Engineer: The starting design is a 63-residue minibinder against a putative ankyrin repeat-containing protein from Fabaceae.

The target sequence, possibly a single domain, is: MLDDNDITLQDMNGNTAFFIAAAAGNMKIVDLMLKINPKLPIIKGAKGCAPIQYAALQGRYKMTWHLYDETIHCFEEKDWELLFFACIYTGIYGKYY

The binder starts as: MSEEEEKEFKEYKKELKEIFKKDPKLMKESIGALLKSLAQVESPEEFREIILEFIKKVLKKAQ

The predicted pose of the binder on its target:
């Protein structure tokens, strides 16, 4: 059985399993993992992004909104800017990271 | 992205960053509302329309 410490393990790119699930838009896995450790949304991975920012960079707006309340309490100004411009980049121009 | 799209994106970034630097509360509230709206739709055309209308509203509020 995974515990809180096992579920936070990061791969060679710095990504947790939670980060990868969020980037993929896998709502079922994300919800299961949030029940185990509600602090997973603030663990940054690839490119220094939190899972919400990378979900936005993948154009996954339902996932982005889903993670909003769990993530924003830790956001600095630069984190808000990245999230916002990720949405413009993907939503207007159709480019995905 | 085309060269024209990159120029347009840079212009949006410049204008919006300046507005949000002066009013960080507006930035937070606007992003929250934007994300909520984007989560309600499915198509790329709807995403584009929602974001373009949002930018227009933010720029008008800065006048």

How does it sit?

Analyst: Its three helices cover a largely hydrophobic, helical surface. Helix 1 lies along target F84, F85 and Y93, helix 2 runs from W80 to Y61 and W65, and helix 3 meets I88 and I92. All structures and binding effects here are computed, not measured, and could be mistaken.

Engineer: The first trial is I31T, in helix 2, where isoleucine touches target W80, L83 and F84. Which way, if any, would binding move?

Analyst: Upward, by prediction, so this becomes the parent sequence. Threonine keeps those neighbors, while binder P24 and M27 reach target E77. Its smaller size may let the helix settle differently.

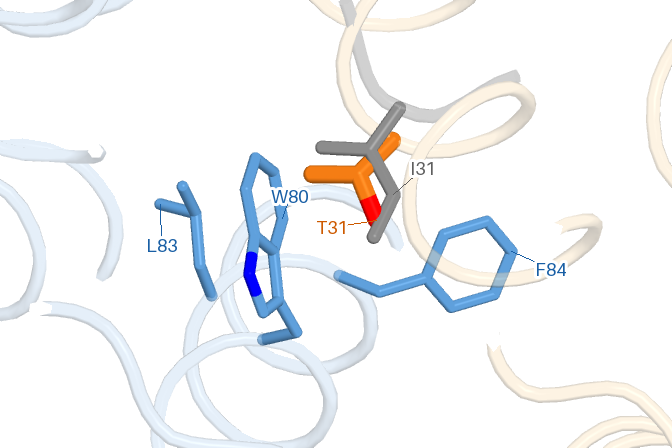
I31T beside target W80, L83 and F84, with the old side chain gray, the new one orange and target residues blue. The close-ups each come from a single predicted structure, whose polar contacts are dashed; the text goes by what most predictions agree on, which may be fewer bonds.

Engineer: Next come K13A and L35I together. K13 rests on target F85, and L35 on Y61, T64, W65 and Y68. What are they likely to do to binding?

Analyst: Likely enhance it, and both join the parent sequence. A13 only grazes target F85 and Y89, I35 trades Y61 for L83 and C87, and binder E6 gains a hydrogen bond to Y93. This trial can't apportion the credit.

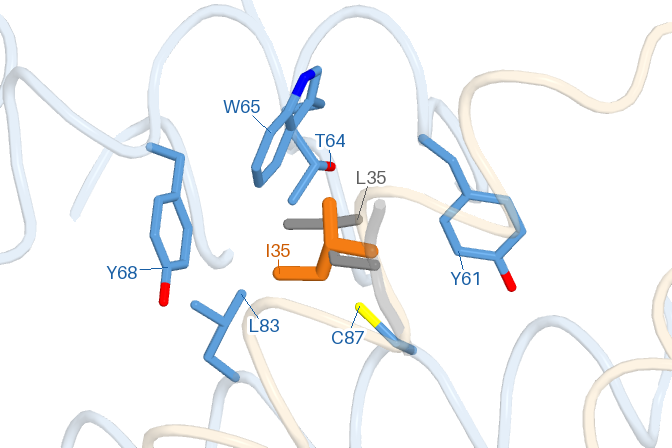
L35I among target Y61, T64, W65, Y68, L83 and C87.

Engineer: Binder F20 lies against target F84 and F85. Estimate whether F20Y improves, impairs or maintains binding.

Analyst: Likely impairs it. Tyrosine keeps F84 but loses F85. Its hydroxyl may be awkward to accommodate among these nonpolar rings.

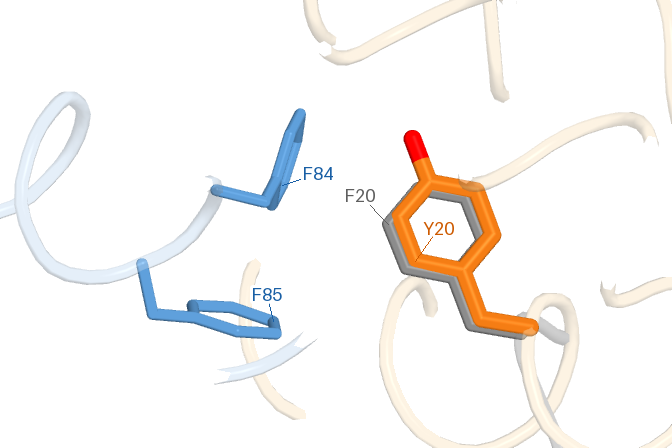
F20Y beside target F84 and F85.

Engineer: A13 brushes target F85 and Y89, while I51, in helix 3, touches I88, G91 and I92. Briefly: A13Y with I51S, and binding?

Analyst: No clear predicted effect, so the parent sequence stays. Y13 meets target F85 and hydrogen-bonds to E81, while S51 loses I88. The mutations could offset each other, or both matter little.

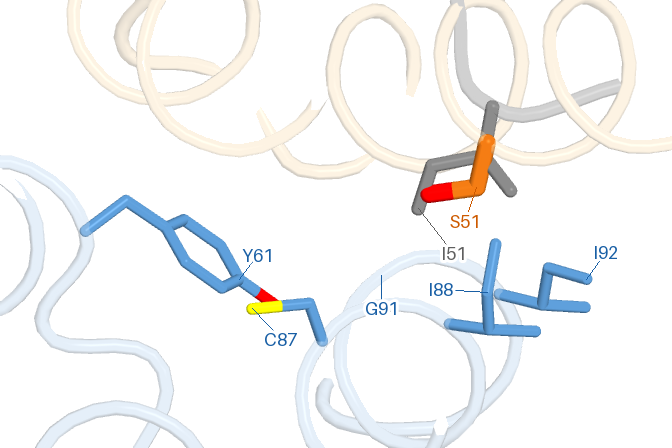
I51S near target I88, G91 and I92.

Engineer: Binder L34 sits against target F84 and I88. Should L34F be considered a gain-of-binding variant?

Analyst: No, it is predicted to lose a great deal. The ring adds target C87, but the E6 hydrogen bond to Y93 and the F20 contact with F85 disappear. Its bulk may push the helices out of place.

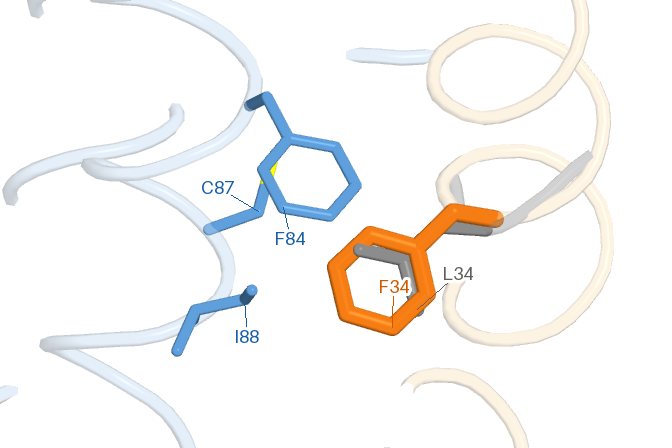
L34F beside target F84, C87 and I88.

Engineer: K17, in helix 1, leans on target F85. True or false: with K17R, the binder is expected to bind less well than the parent sequence.

Analyst: False; predicted binding is about equal, and the lysine stays. Arginine keeps F85 and adds a salt bridge to target E81. Competition with water may leave that charge pair little net benefit.

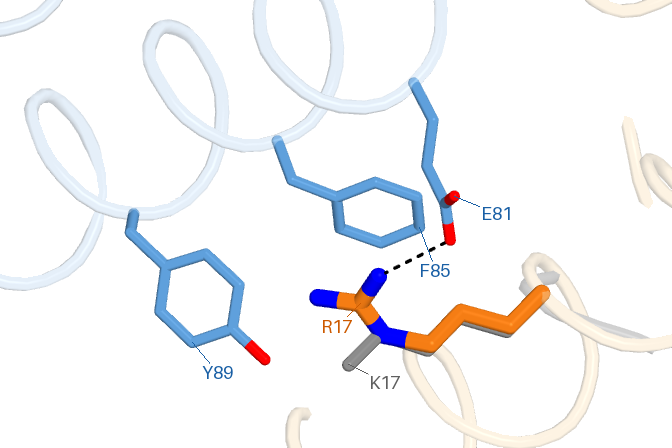
K17R near target E81, F85 and Y89.

Engineer: Now take K17Q with F54M. K17 has that F85 contact, and F54 just skims target F84. In what direction would binding move, if at all?

Analyst: Downward, in the prediction. Q17 keeps F85 and M54 meets F84 more fully, but binder L16 loses F84 and F20 loses F85. Either the lost charge or altered internal packing might be responsible.

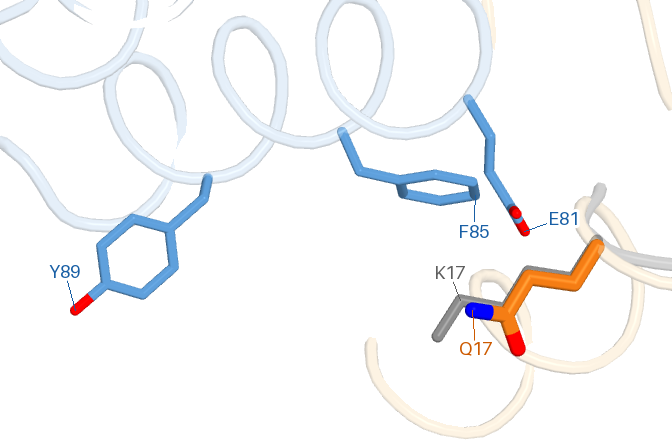
K17Q near target E81, F85 and Y89.

Engineer: What's A13V likely to do, given alanine's faint contact with target F85 and Y89?

Analyst: Likely nothing, so alanine remains. Valine makes firmer contact with F85, but filling that space apparently adds little.

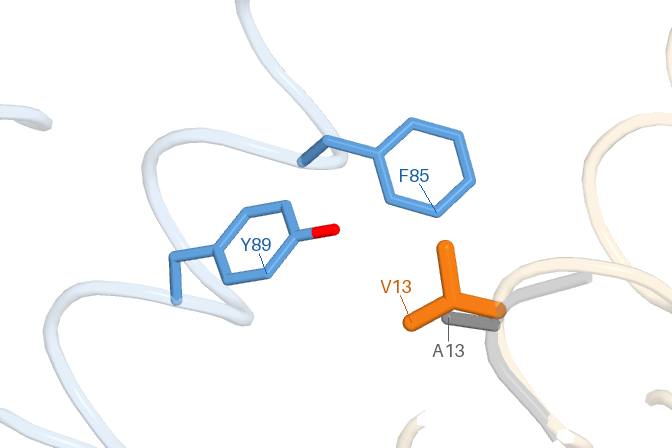
A13V beside target F85 and Y89.

Engineer: Back to I51, against target I88, G91 and I92. Would you estimate that I51V improves, impairs or maintains binding?

Analyst: Likely maintains it, and it isn't adopted. Valine keeps the same partners, and binder R48 gains a backbone hydrogen bond with G91. Isoleucine's extra carbon seems dispensable.

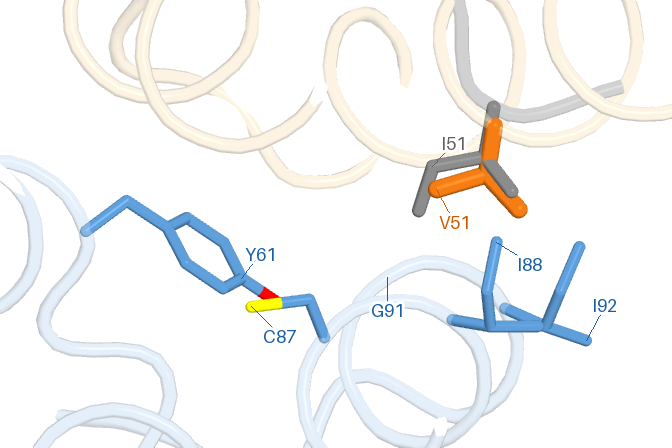
I51V near target I88, G91 and I92.

Engineer: Briefly, then: I51T, at that same hydrophobic contact?

Analyst: No appreciable effect is predicted, so I51 stays. Threonine also reaches target I88, G91 and I92. Together with the valine and serine results, this suggests a position tolerant of smaller and more polar side chains.

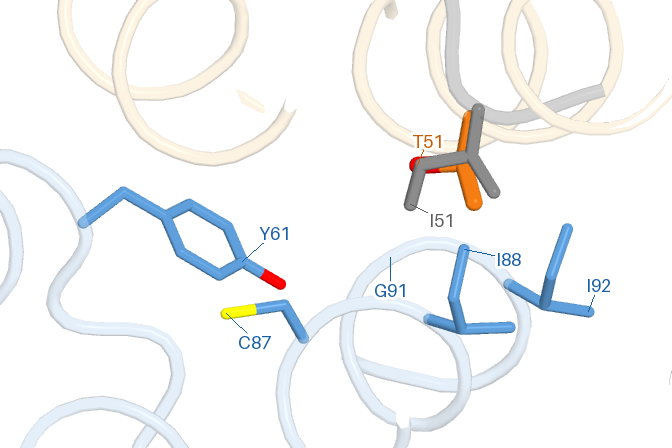
I51T near target I88, G91 and I92.

Engineer: Does L34M count as a gain-of-binding mutation, replacing the leucine against target F84 and I88?

Analyst: No, predicted binding falls. Methionine keeps both partners, but binder E6 loses Y93 and M1 loses I92. Since phenylalanine also does worse, leucine's compact, branched shape probably matters beyond its hydrophobicity.

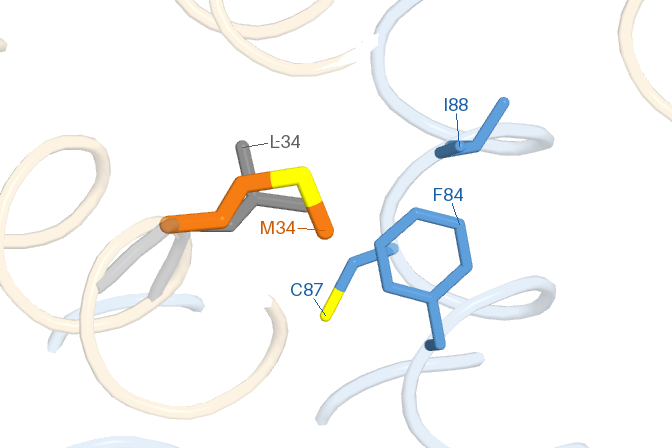
L34M beside target F84, C87 and I88.

Engineer: Binder R48 and L52 both touch target I92, and R48 hydrogen-bonds to its backbone. True or false: R48K with L52A binds less well than the parent sequence.

Analyst: True, as modelled. K48 still touches I92 but lacks the hydrogen bond, and A52 has no lasting target contact. A looser hold on I92 is the likely cause, though the mutations can't be separated.

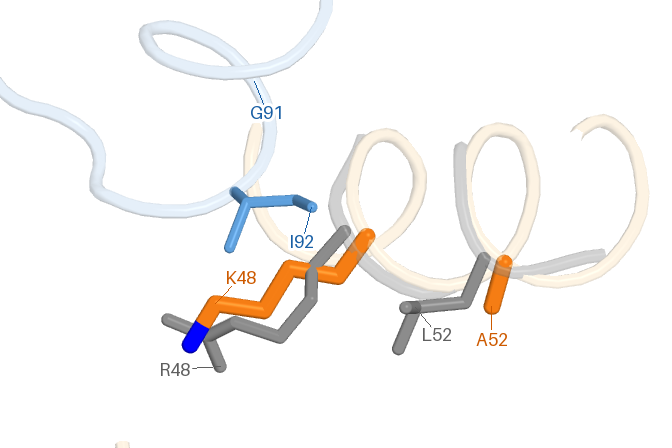
R48K and L52A near target G91 and I92.

Engineer: Binder L16 contacts target F84 and F85, and L38 contacts Y61. Which way, if any, would L16W with L38I move binding?

Analyst: Sharply downward, by prediction. W16 adds target I88 and I38 adds C87, yet binder E6 loses Y93. Tryptophan's bulk or isoleucine's branching near the backbone may disturb the fit despite the added contacts.

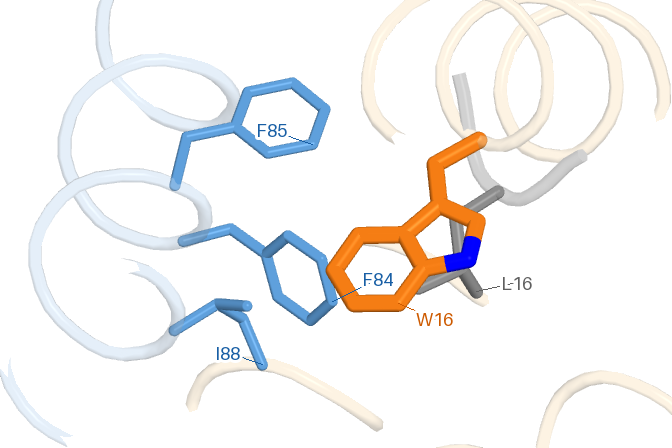
L16W beside target F84, F85 and I88.

Engineer: I35 nestles among target T64, W65, Y68, L83 and C87. What's the reversal, I35L, likely to do?

Analyst: Likely nothing, and I35 is retained. Leucine touches the same residues here. Either seems to serve, which suggests that K13A supplies most of the earlier pair's gain, perhaps by removing a long, charged side chain beside target F85.

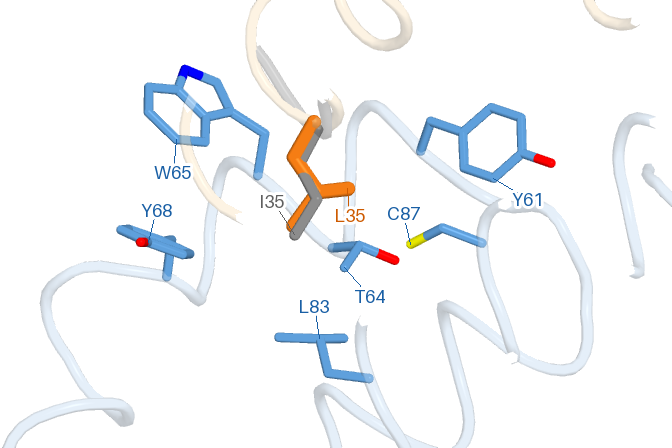
I35L among target Y61, T64, W65, Y68, L83 and C87.

Engineer: Estimate the effect of L16E with K36I. L16 lies on target F84 and F85, and K36 on W65.

Analyst: Likely a severe impairment. I36 keeps W65, but E16 hardly reaches the phenylalanines, and binder F20 loses F85. A carboxylate in that nonpolar patch is a plausible cause, although K36I may contribute.

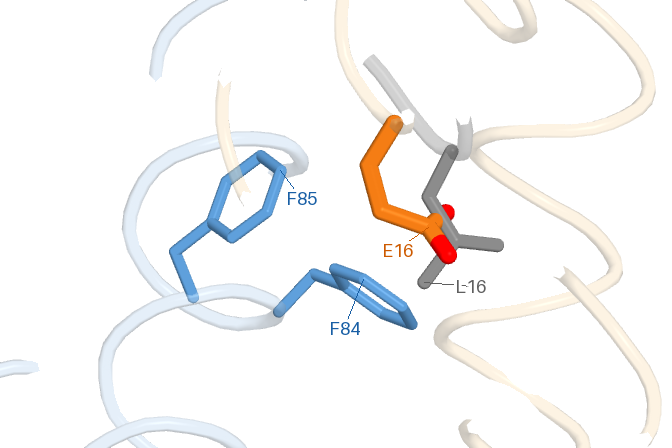
L16E beside target F84 and F85.

Engineer: T31 touches target W80, L83 and F84, and L38 touches Y61. Briefly: T31V with L38Q, and binding?

Analyst: Predicted to impair it greatly. V31 keeps its neighbors, and Q38 keeps Y61 and hydrogen-bonds to the backbone of C87, but binder R48 and L52 lose their packing against I92. Burying a polar amide may be costly, and losing threonine's hydroxyl could also matter.

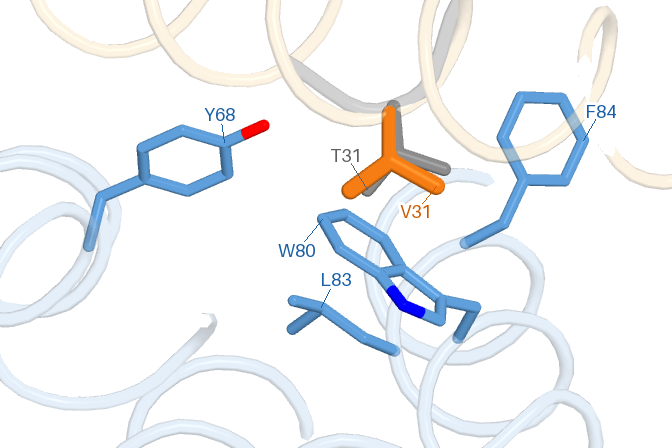
T31V near target Y68, W80, L83 and F84.

Engineer: Binder A39 tucks against target K62 and W65, with a backbone hydrogen bond to K62. Should A39M be considered a gain-of-binding variant?

Analyst: No, the predicted loss is large. M39 ends up against target E77 and W80, in a different binding pose. The original site probably has no room for so long a side chain.

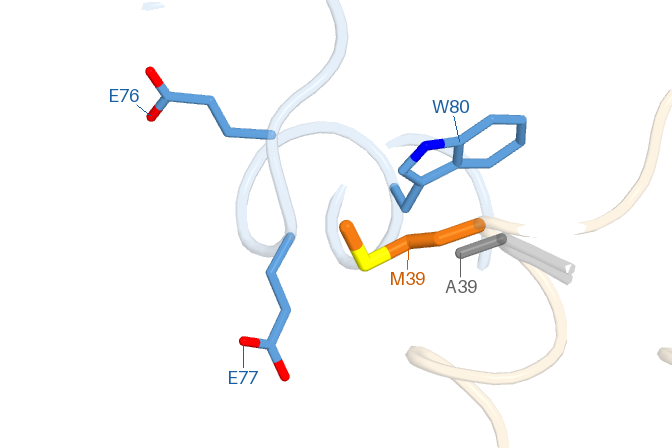
A39M near target E76, E77 and W80, with the old binder overlaid on the new pose.

Engineer: Which design comes out best overall?

Analyst: The parent sequence carrying K13A, I31T and L35I. It is predicted to bind better than the start, with a confidently modelled interface.

Its sequence is: MSEEEEKEFKEYAKELKEIFKKDPKLMKESTGALIKSLAQVESPEEFREIILEFIKKVLKKAQ

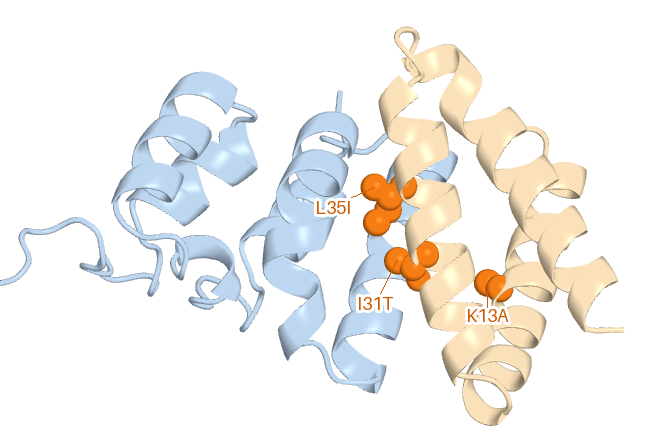
The final complex, with the target pale blue, the binder pale orange and side chains that differ from the start as orange spheres.

Engineer: So what does this target want from a binder?

Analyst: The predictions favor closely fitted hydrophobic side chains around target F84, F85 and I88: phenylalanine at binder position 20, leucine at 34 and probably leucine at 16. Along helix 2, they favor threonine over isoleucine at 31, isoleucine or leucine at 35, and a small alanine at 39. Leucine at 38, against target Y61, and the R48 and L52 pair on I92 look worth keeping, though that evidence comes from paired mutations.

There is more freedom at binder position 13, where alanine or valine serves, at 17, with lysine or arginine, and at 51, which accepts smaller residues. The predictions argue against extra bulk at 34 and 39, a hydroxyl at 20, and probably charge or bulk at 16. An added contact or hydrogen bond is no guarantee of better predicted binding; preserving the fit of all three helices appears to matter more.